Substitutions in a nanobody against a DUF1642 protein

The starting design was a 113-residue nanobody that sat against a largely helical surface of a DUF1642 domain-containing protein from Lactiplantibacillus plantarum. The structures and binding effects described here are model predictions, and experiments might show something different.

Target sequence: MKVCNREPLESEQFNSSEEQAKKLGIIRYRGHWYFPTSSGDQEVLNGDWIVNKSNSGTCIMTDEEFQQQYAGLPVIPKAVADWIERGKSEYIDLDTALMLIIAARADAPEVTGPSKLIWSTHIADIAIAWSIGYQVEVDK

Starting nanobody: QVQLQESGGGLVQPGGSLRLSCAASGTFSRFLYMGWYRQAPGKERELVASILLGDFEDYAESVEGRFTISRDNVKNTLYLQMNSLKPEDTAMYYCRDWFDNSWGQGTQVTVSS

Folding the sequences together gives this model.
Amino acid sequence: MKVCNREPLESEQFNSSEEQAKKLGIIRYRGHWYFPTSSGDQEVLNGDWIVNKSNSGTCIMTDEEFQQQYAGLPVIPKAVADWIERGKSEYIDLDTALMLIIAARADAPEVTGPSKLIWSTHIADIAIAWSIGYQVEVDK
Amino acid sequence: QVQLQESGGGLVQPGGSLRLSCAASGTFSRFLYMGWYRQAPGKERELVASILLGDFEDYAESVEGRFTISRDNVKNTLYLQMNSLKPEDTAMYYCRDWFDNSWGQGTQVTVSS
């Protein structure tokens, strides 16, 4: 049984290319693709998702499983995810977190830095990400 | 209300450095959103740097790469390390606790040869 919780994650959908397989450590054997694990090789089909979690390692899931588990969750930049986790580690509630974003937007439209990504992200996405979960945007 | 006291200003030559301090006292504050502002003669007060949740720093373009904001929660103190100072950095510098809407009295920074 594949069990992937809703912690911060990076995900990528497998396209069966040699370049992507090499990047992800996916090997080819007798015409099939496999992701090596300590408990054995796990077959990866075209359209499957490779889901990396910060604390839980890599999970392979079908597109249907991915959509059922993560459909409707916002895709946010890593800086926004880091900010959310920092606020939670400080025991900040959602109301305070949203007020901080609003204050930063009102105070600092001309500043540079990681907070710009935070206050330029839609408030509704931050509220959902804070309360329920999120996906982390994959950098190019 | 949080009471804020700035210190560390002074006269410095171009290219020099100063470290400003903002000590907080009074009603407990978590320092969730604090910042440094400056006001040059005849100009409006402007944001220089801010720090959100003690970790997320923002800087005005004019000071980015030269100034560093930081916070010490044990000492209840906000800092501004100012390097490579220029004459246009000359201003009265204020710290602010945004949620408490508290301002310090200011510390003068003068950059001149």

Residues are numbered sequentially along each chain, not by an antibody scheme. The binder's CDR2 lay across the target's Trp83, Arg86 and Leu100 and reached to Ser115. CDR1 and CDR3 met the target helix bearing Leu100 and Asp107, while framework residues touched Asp107, Ala108 and Thr112. Each step was compared with the reference, the best design so far, and every substitution was in the binder.

Step 1 was Arg30Ser + Tyr33Trp. Arg30 had hydrogen-bonded to the target's Glu90 backbone, while Tyr33 lay against Ala103, Ala104 and Asp107, hydrogen-bonding to the last. The pair was predicted to be neutral and was not kept. Ser30 found no lasting partner, and Trp33 shifted to the target's Leu100, Ala104 and Trp119, perhaps offsetting the lost bonds with nonpolar contact.

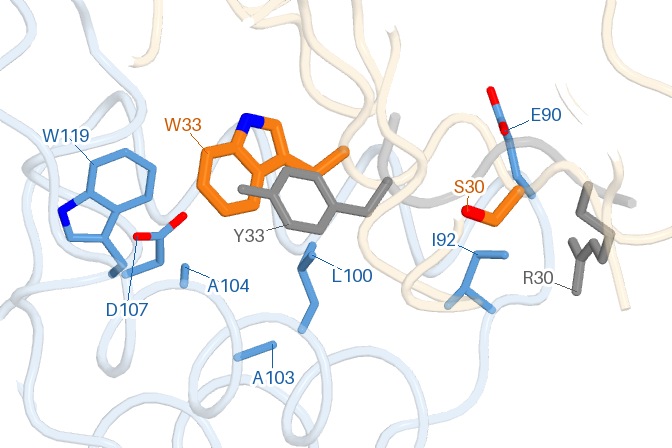
Tyr33Trp and Arg30Ser near the target's Glu90, Leu100, Asp107 and Trp119, with old side chains gray, new ones orange and target residues blue. Here and below, any dashes link polar atoms that lie close in one sampled model; a bond that most other predictions lack is treated as absent in the text.

Step 2 tried Asp55Gly + Phe56Met. Asp55 had formed a salt bridge with the target's Arg86, and Phe56 had touched Trp83, Arg86 and Ile118. The design ranked level with the reference, which stayed. Gly55 made no regular contact, and Met56 settled against the target's Pro114, Ser115 and Ile118. The salt bridge therefore seemed dispensable.

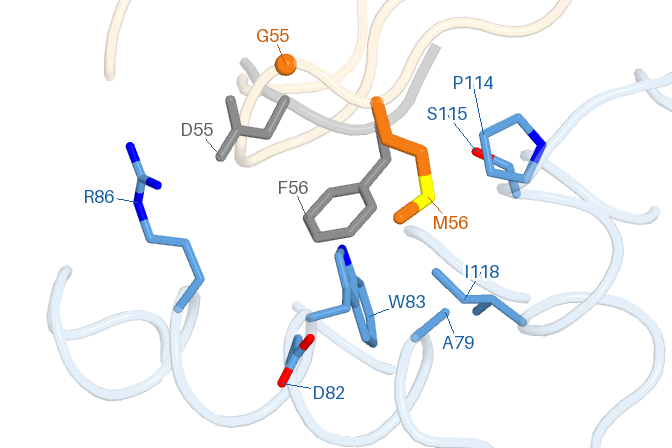
Phe56Met and Asp55Gly with the target's Trp83, Arg86, Pro114, Ser115 and Ile118.

Step 3, Phe56Arg + Trp98Tyr, replaced the same phenylalanine and a tryptophan resting on the target's Ala103. This was predicted to weaken binding and was dropped. No reliable pose emerged, so contacts could not explain it. A positive charge near the target's Arg86 may have been unfavorable, but the smaller ring at binder position 98 could also have mattered.

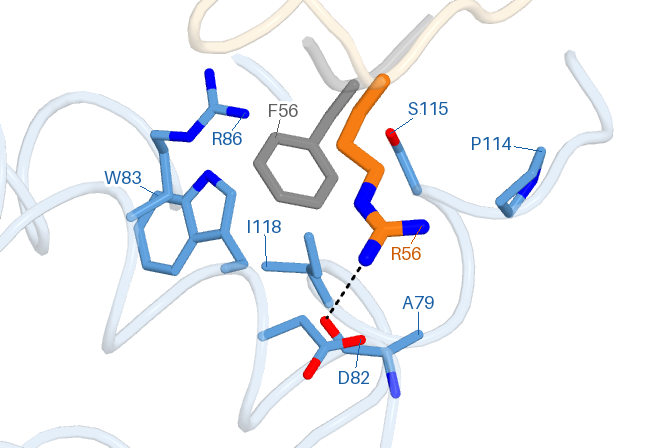
Phe56Arg with the target's Trp83, Arg86 and Ile118.

Step 4 combined Asp55Gly + Asp58Glu. Asp55 was the partner of the target's Arg86, while Asp58 had touched Val111 and hydrogen-bonded to both the backbone and side chain of Ser115. The ranking hardly moved, and the reference stood. The pose was uncertain, however, so this was weak evidence that either substitution was tolerated.

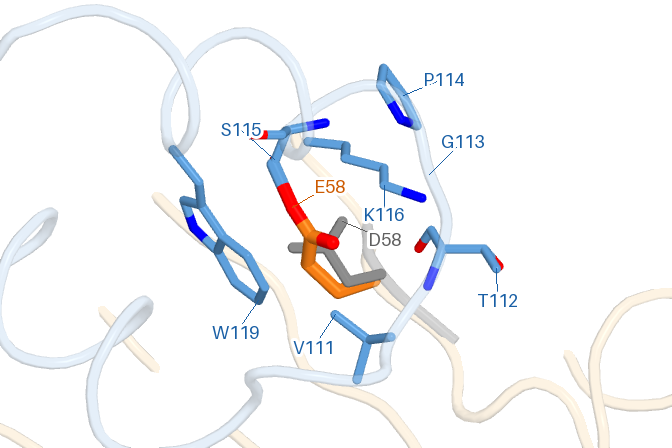
Asp58Glu with the target's Val111, Ser115 and Trp119.

In step 5, Tyr33Trp + Leu52Val altered the tyrosine bonded to the target's Asp107 and a leucine touching Trp83 and Leu100. The predicted effect was neutral, and neither was retained. Trp33 spread over the target's Leu100, Ala103, Ala104 and Ala108, while the shorter Val52 reached only Trp83. The binder's Trp98 replaced its Tyr37 as a hydrogen-bond partner of Asp107, so gains and losses may have balanced.

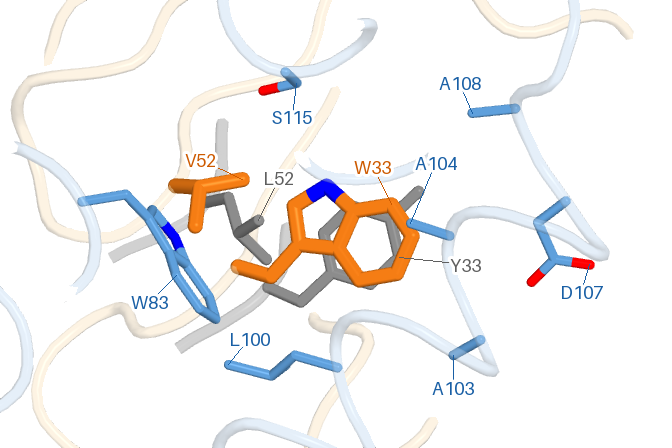
Tyr33Trp and Leu52Val with the target's Trp83, Leu100, Ala104 and Asp107.

Step 6 was Tyr33Trp + Tyr59Leu, again replacing the tyrosine beside the target's Asp107, along with one whose backbone bonded to Thr112. It ranked about the same and was set aside. Trp33 touched the target's Leu100 and Ala104, and Leu59 kept a backbone bond to Thr112, an interaction that presumably needed no particular side chain.

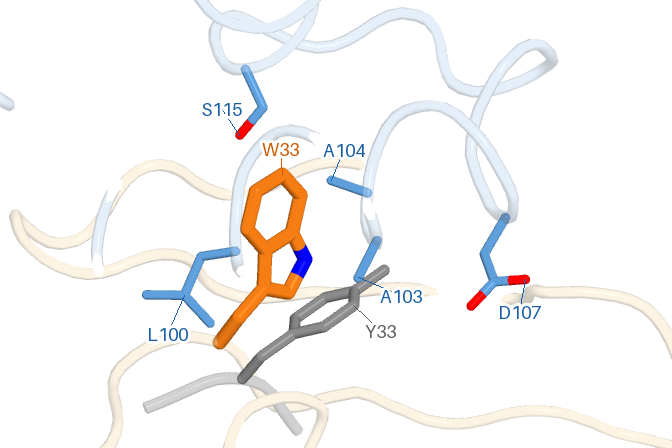
Tyr33Trp with the target's Leu100, Ala104 and Asp107.

Step 7 made the single substitution Leu53Phe. The leucine had sat among the target's Trp83, Arg86, Ile92 and Leu100, with a backbone hydrogen bond to Arg86. The substitution was predicted to be beneficial, and this design became the reference. Phe53 kept the target's Trp83, Ile92 and Leu100 and added Gly87 and Trp130. The larger ring probably filled this hydrophobic pocket better, outweighing the loss of both the backbone bond and Tyr33's hydrogen bond to the target's Asp107.

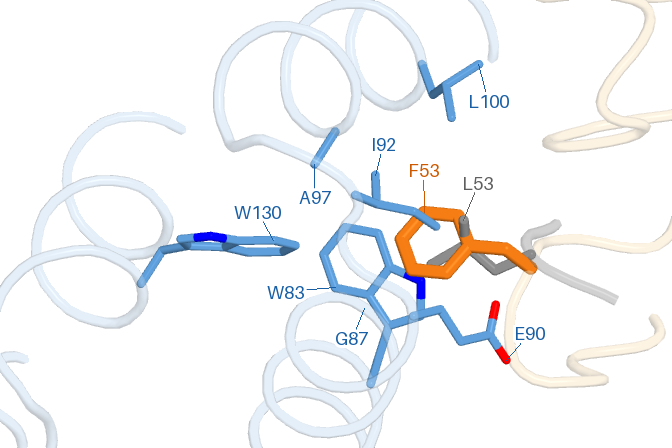
Leu53Phe among the target's Trp83, Gly87, Ile92, Leu100 and Trp130.

Step 8 tested Phe56Val, where the ring now touched the target's Trp83, Pro114 and Ile118. Predicted binding was essentially unchanged, so Phe56 stayed. Valine held the same neighbors and added the target's Ser115, suggesting that a small nonpolar group sufficed here.

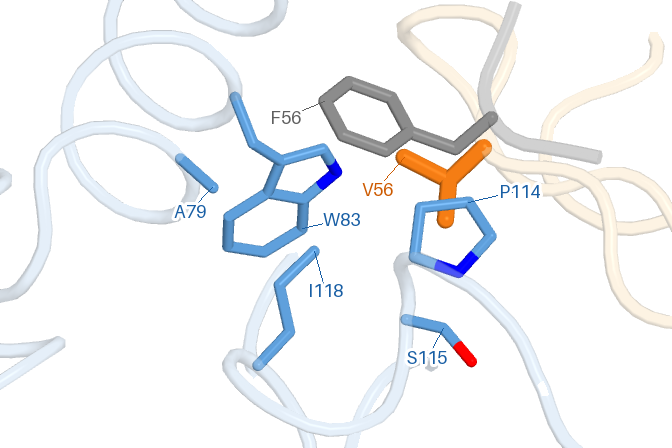
Phe56Val with the target's Trp83, Pro114, Ser115 and Ile118.

Step 9, Glu57Leu, replaced a residue that only grazed the target's Pro114. It was predicted to be neutral and was not adopted. Leucine was just as peripheral, which likely explained why removing the charge mattered little.

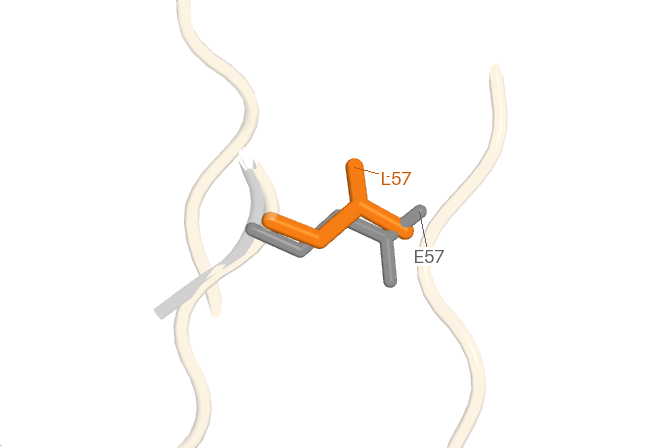
Glu57Leu, with no target residue close enough to be drawn.

Step 10 joined Phe56Met + Asp58Glu. Phe56 had met the target's Trp83, Pro114 and Ile118, and Asp58 had touched Val111 and Gly113 and bonded to Ser115. The design ranked lower and was discarded. Met56 lost the target's Pro114, while Glu58 lost Gly113 and the bond to the Ser115 backbone. The longer acid may have fitted poorly, though its effect was not separated from methionine's.

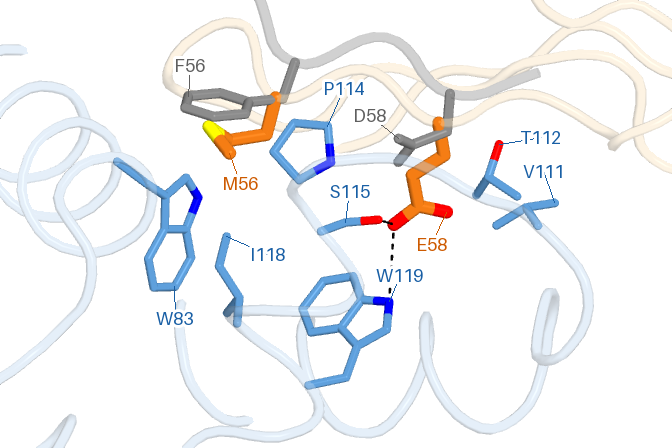
Asp58Glu and Phe56Met with the target's Trp83, Val111, Ser115 and Ile118.

Step 11 was Phe53Leu + Asp58Glu, changing the ring in the target's Trp83 pocket and the aspartate bonded to Ser115. The pair was predicted to be deleterious, leaving the reference in place. Leu53 regained the backbone bond to the target's Arg86 but gave up Gly87, Ile92 and Trp130, and Glu58 bonded to Trp119 instead of Ser115. Given step 7, the emptier pocket was a likely contributor.

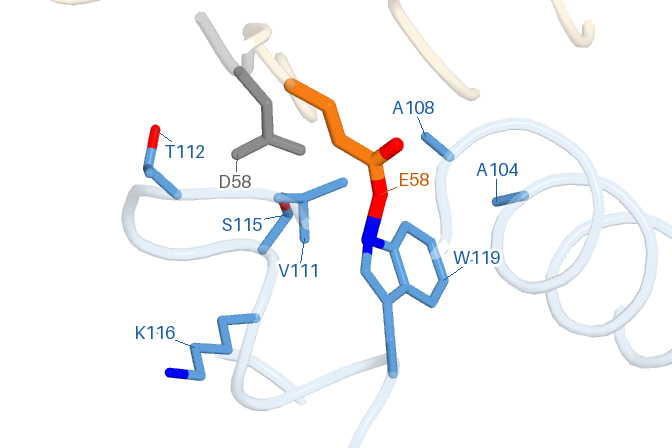
Asp58Glu with the target's Val111, Ser115 and Trp119.

Step 12 introduced Glu57Leu + Asp58Phe, at the residue skimming the target's Pro114 and the aspartate between Val111 and Ser115. Together they were predicted to strengthen binding, and both entered the reference. Phe58 lay against the target's Ala104, Ala108, Val111 and Ser115, and the Leu57 backbone bonded to Ser115. The binder's Tyr33 recovered its hydrogen bond to the target's Asp107, while its Arg96 lost the salt bridge there. Since Glu57Leu alone had been neutral, the gain probably came mainly from a ring covering nonpolar surface, although the two may have cooperated.

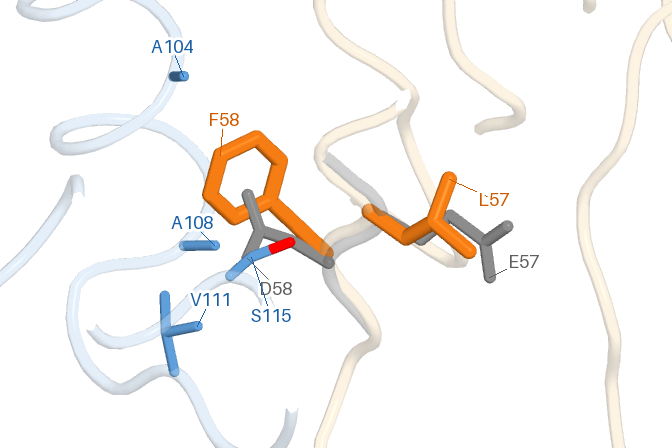
Asp58Phe and Glu57Leu with the target's Ala104, Ala108, Val111 and Ser115, the old binder laid onto the new pose.

In step 13, Arg30Leu + Tyr33Phe removed the groups that hydrogen-bonded to the target's Glu90 backbone and Asp107. This ranked below the reference and was not carried forward. Leu30 had no stable contact, and Phe33 moved to the target's Leu100, Ala104 and Trp119. Both bonds had also gone in step 1 without a net penalty, so their loss was an incomplete explanation. Phenylalanine perhaps compensated less well than tryptophan.

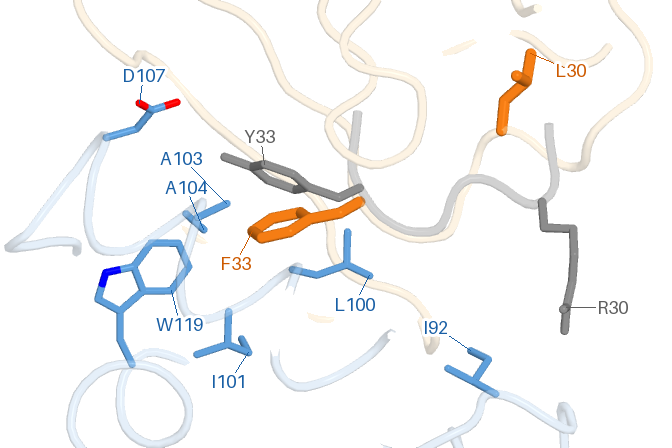
Tyr33Phe and Arg30Leu with the target's Leu100, Ala104, Asp107 and Trp119.

Step 14 paired Phe56Val + Phe99Tyr. Phe56 by then touched the target's Ala79, Trp83, Ser115 and Ile118, and Phe99 touched Thr96 and Met99. The design ranked higher and became the reference. Val56 traded the target's Ala79 for Trp119, Tyr99 added Leu100, and the binder's Phe53 regained contact with Trp130. Tighter packing was a plausible cause. Valine's earlier neutrality hinted at a role for Tyr99, but the background had changed, so neither could take sole credit.

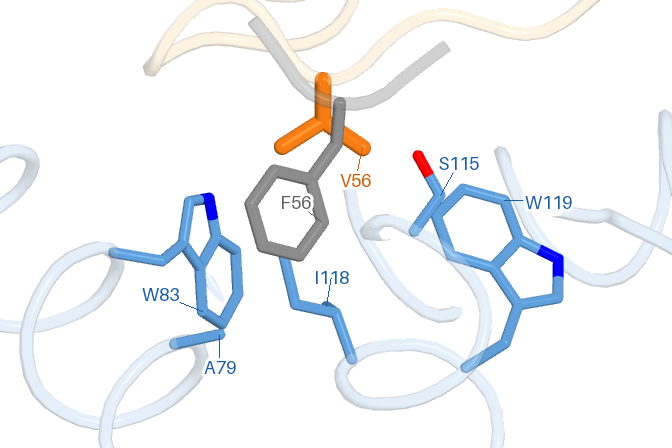
Phe56Val with the target's Ala79, Trp83, Ile118 and Trp119.

Step 15 was Phe53Leu + Phe58Tyr. Phe53 had been surrounded by the target's Trp83, Gly87, Ile92, Ala97, Leu100 and Trp130, while Phe58 rested on Ala108 and Val111. Binding was predicted to weaken, and both phenylalanines stayed. Leu53 retained only the target's Trp83, whereas Tyr58 kept its neighbors and added Glu110. The vacated pocket again seemed the likelier cause, leaving tyrosine's own effect unresolved.

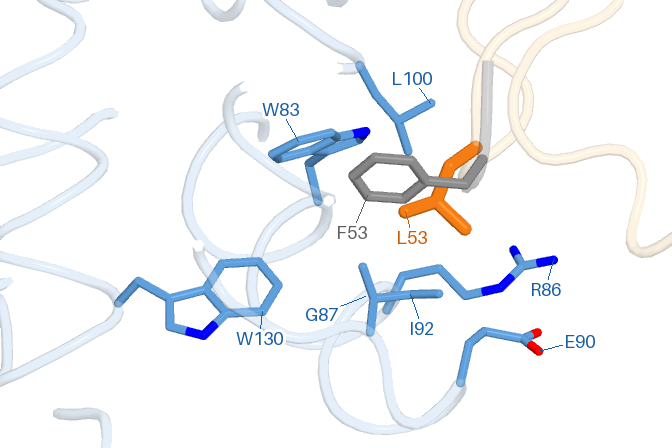
Phe53Leu with the target's Trp83, Gly87, Ile92, Leu100 and Trp130.

Step 16 tried Tyr33Asp + Tyr99Glu. Tyr33 had contacted the target's Ala103, Ala104 and Asp107, and Tyr99 had covered Thr96, Met99 and Leu100. The pair was predicted to be strongly deleterious and was rejected. No dependable pose was obtained, so any reason remained conjecture. Both substitutions put acids where rings had covered largely nonpolar surface, and Asp33 may also have been repelled by the target's Asp107.

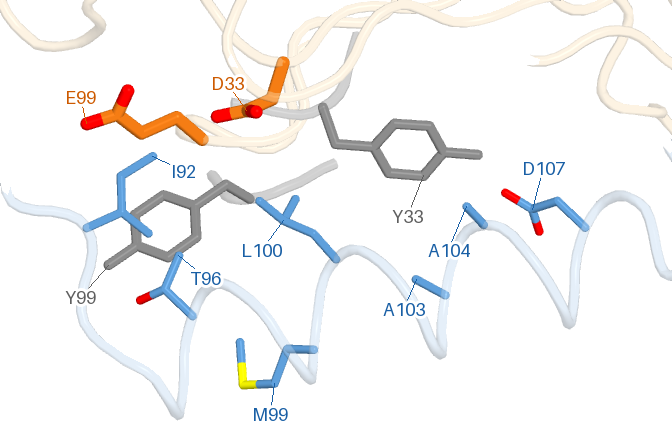
Tyr33Asp and Tyr99Glu with the target's Met99, Leu100, Ala103 and Asp107.

The best design was the one from step 14, carrying Leu53Phe + Phe56Val + Glu57Leu + Asp58Phe + Phe99Tyr. It ranked far higher than the start, although its predicted interface was only moderately certain and left the binder's Arg71 near the like-charged Arg86 of the target.

Final nanobody: QVQLQESGGGLVQPGGSLRLSCAASGTFSRFLYMGWYRQAPGKERELVASILFGDVLFYAESVEGRFTISRDNVKNTLYLQMNSLKPEDTAMYYCRDWYDNSWGQGTQVTVSS

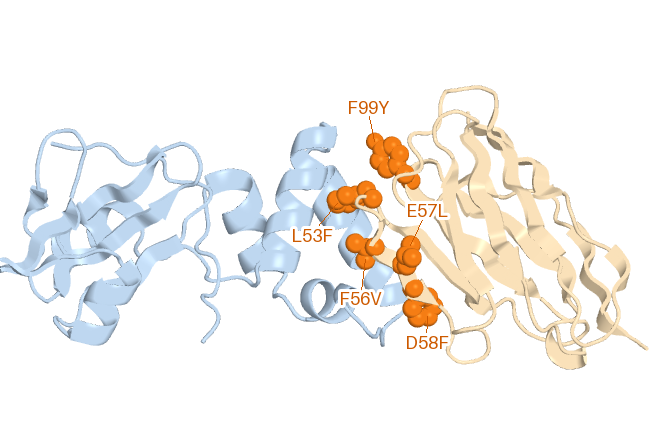
The whole final complex, with the target pale blue, the binder pale orange and side chains that differ from the start as orange spheres.

Overall, the predictions favored covering this target's nonpolar patches. The clearest preference was for phenylalanine over leucine at binder position 53, in the pocket lined by the target's Trp83, Ile92, Leu100 and Trp130. The best designs also had phenylalanine at binder position 58, against the target's Ala108 and Val111, and an aromatic ring at 99, over the target's Met99. Binder position 56 accepted nonpolar side chains as small as valine, while 57 and 59 seemed to contribute through their backbones. At binder position 33, tyrosine bonded to the target's Asp107, and tryptophan appeared tolerable.

The predictions argued against shrinking the binder's Phe53. With less certainty, because these came in pairs, they disfavored arginine at binder position 56, glutamate at 58, the combination of Leu30 and Phe33, and above all acids at 33 and 99 together.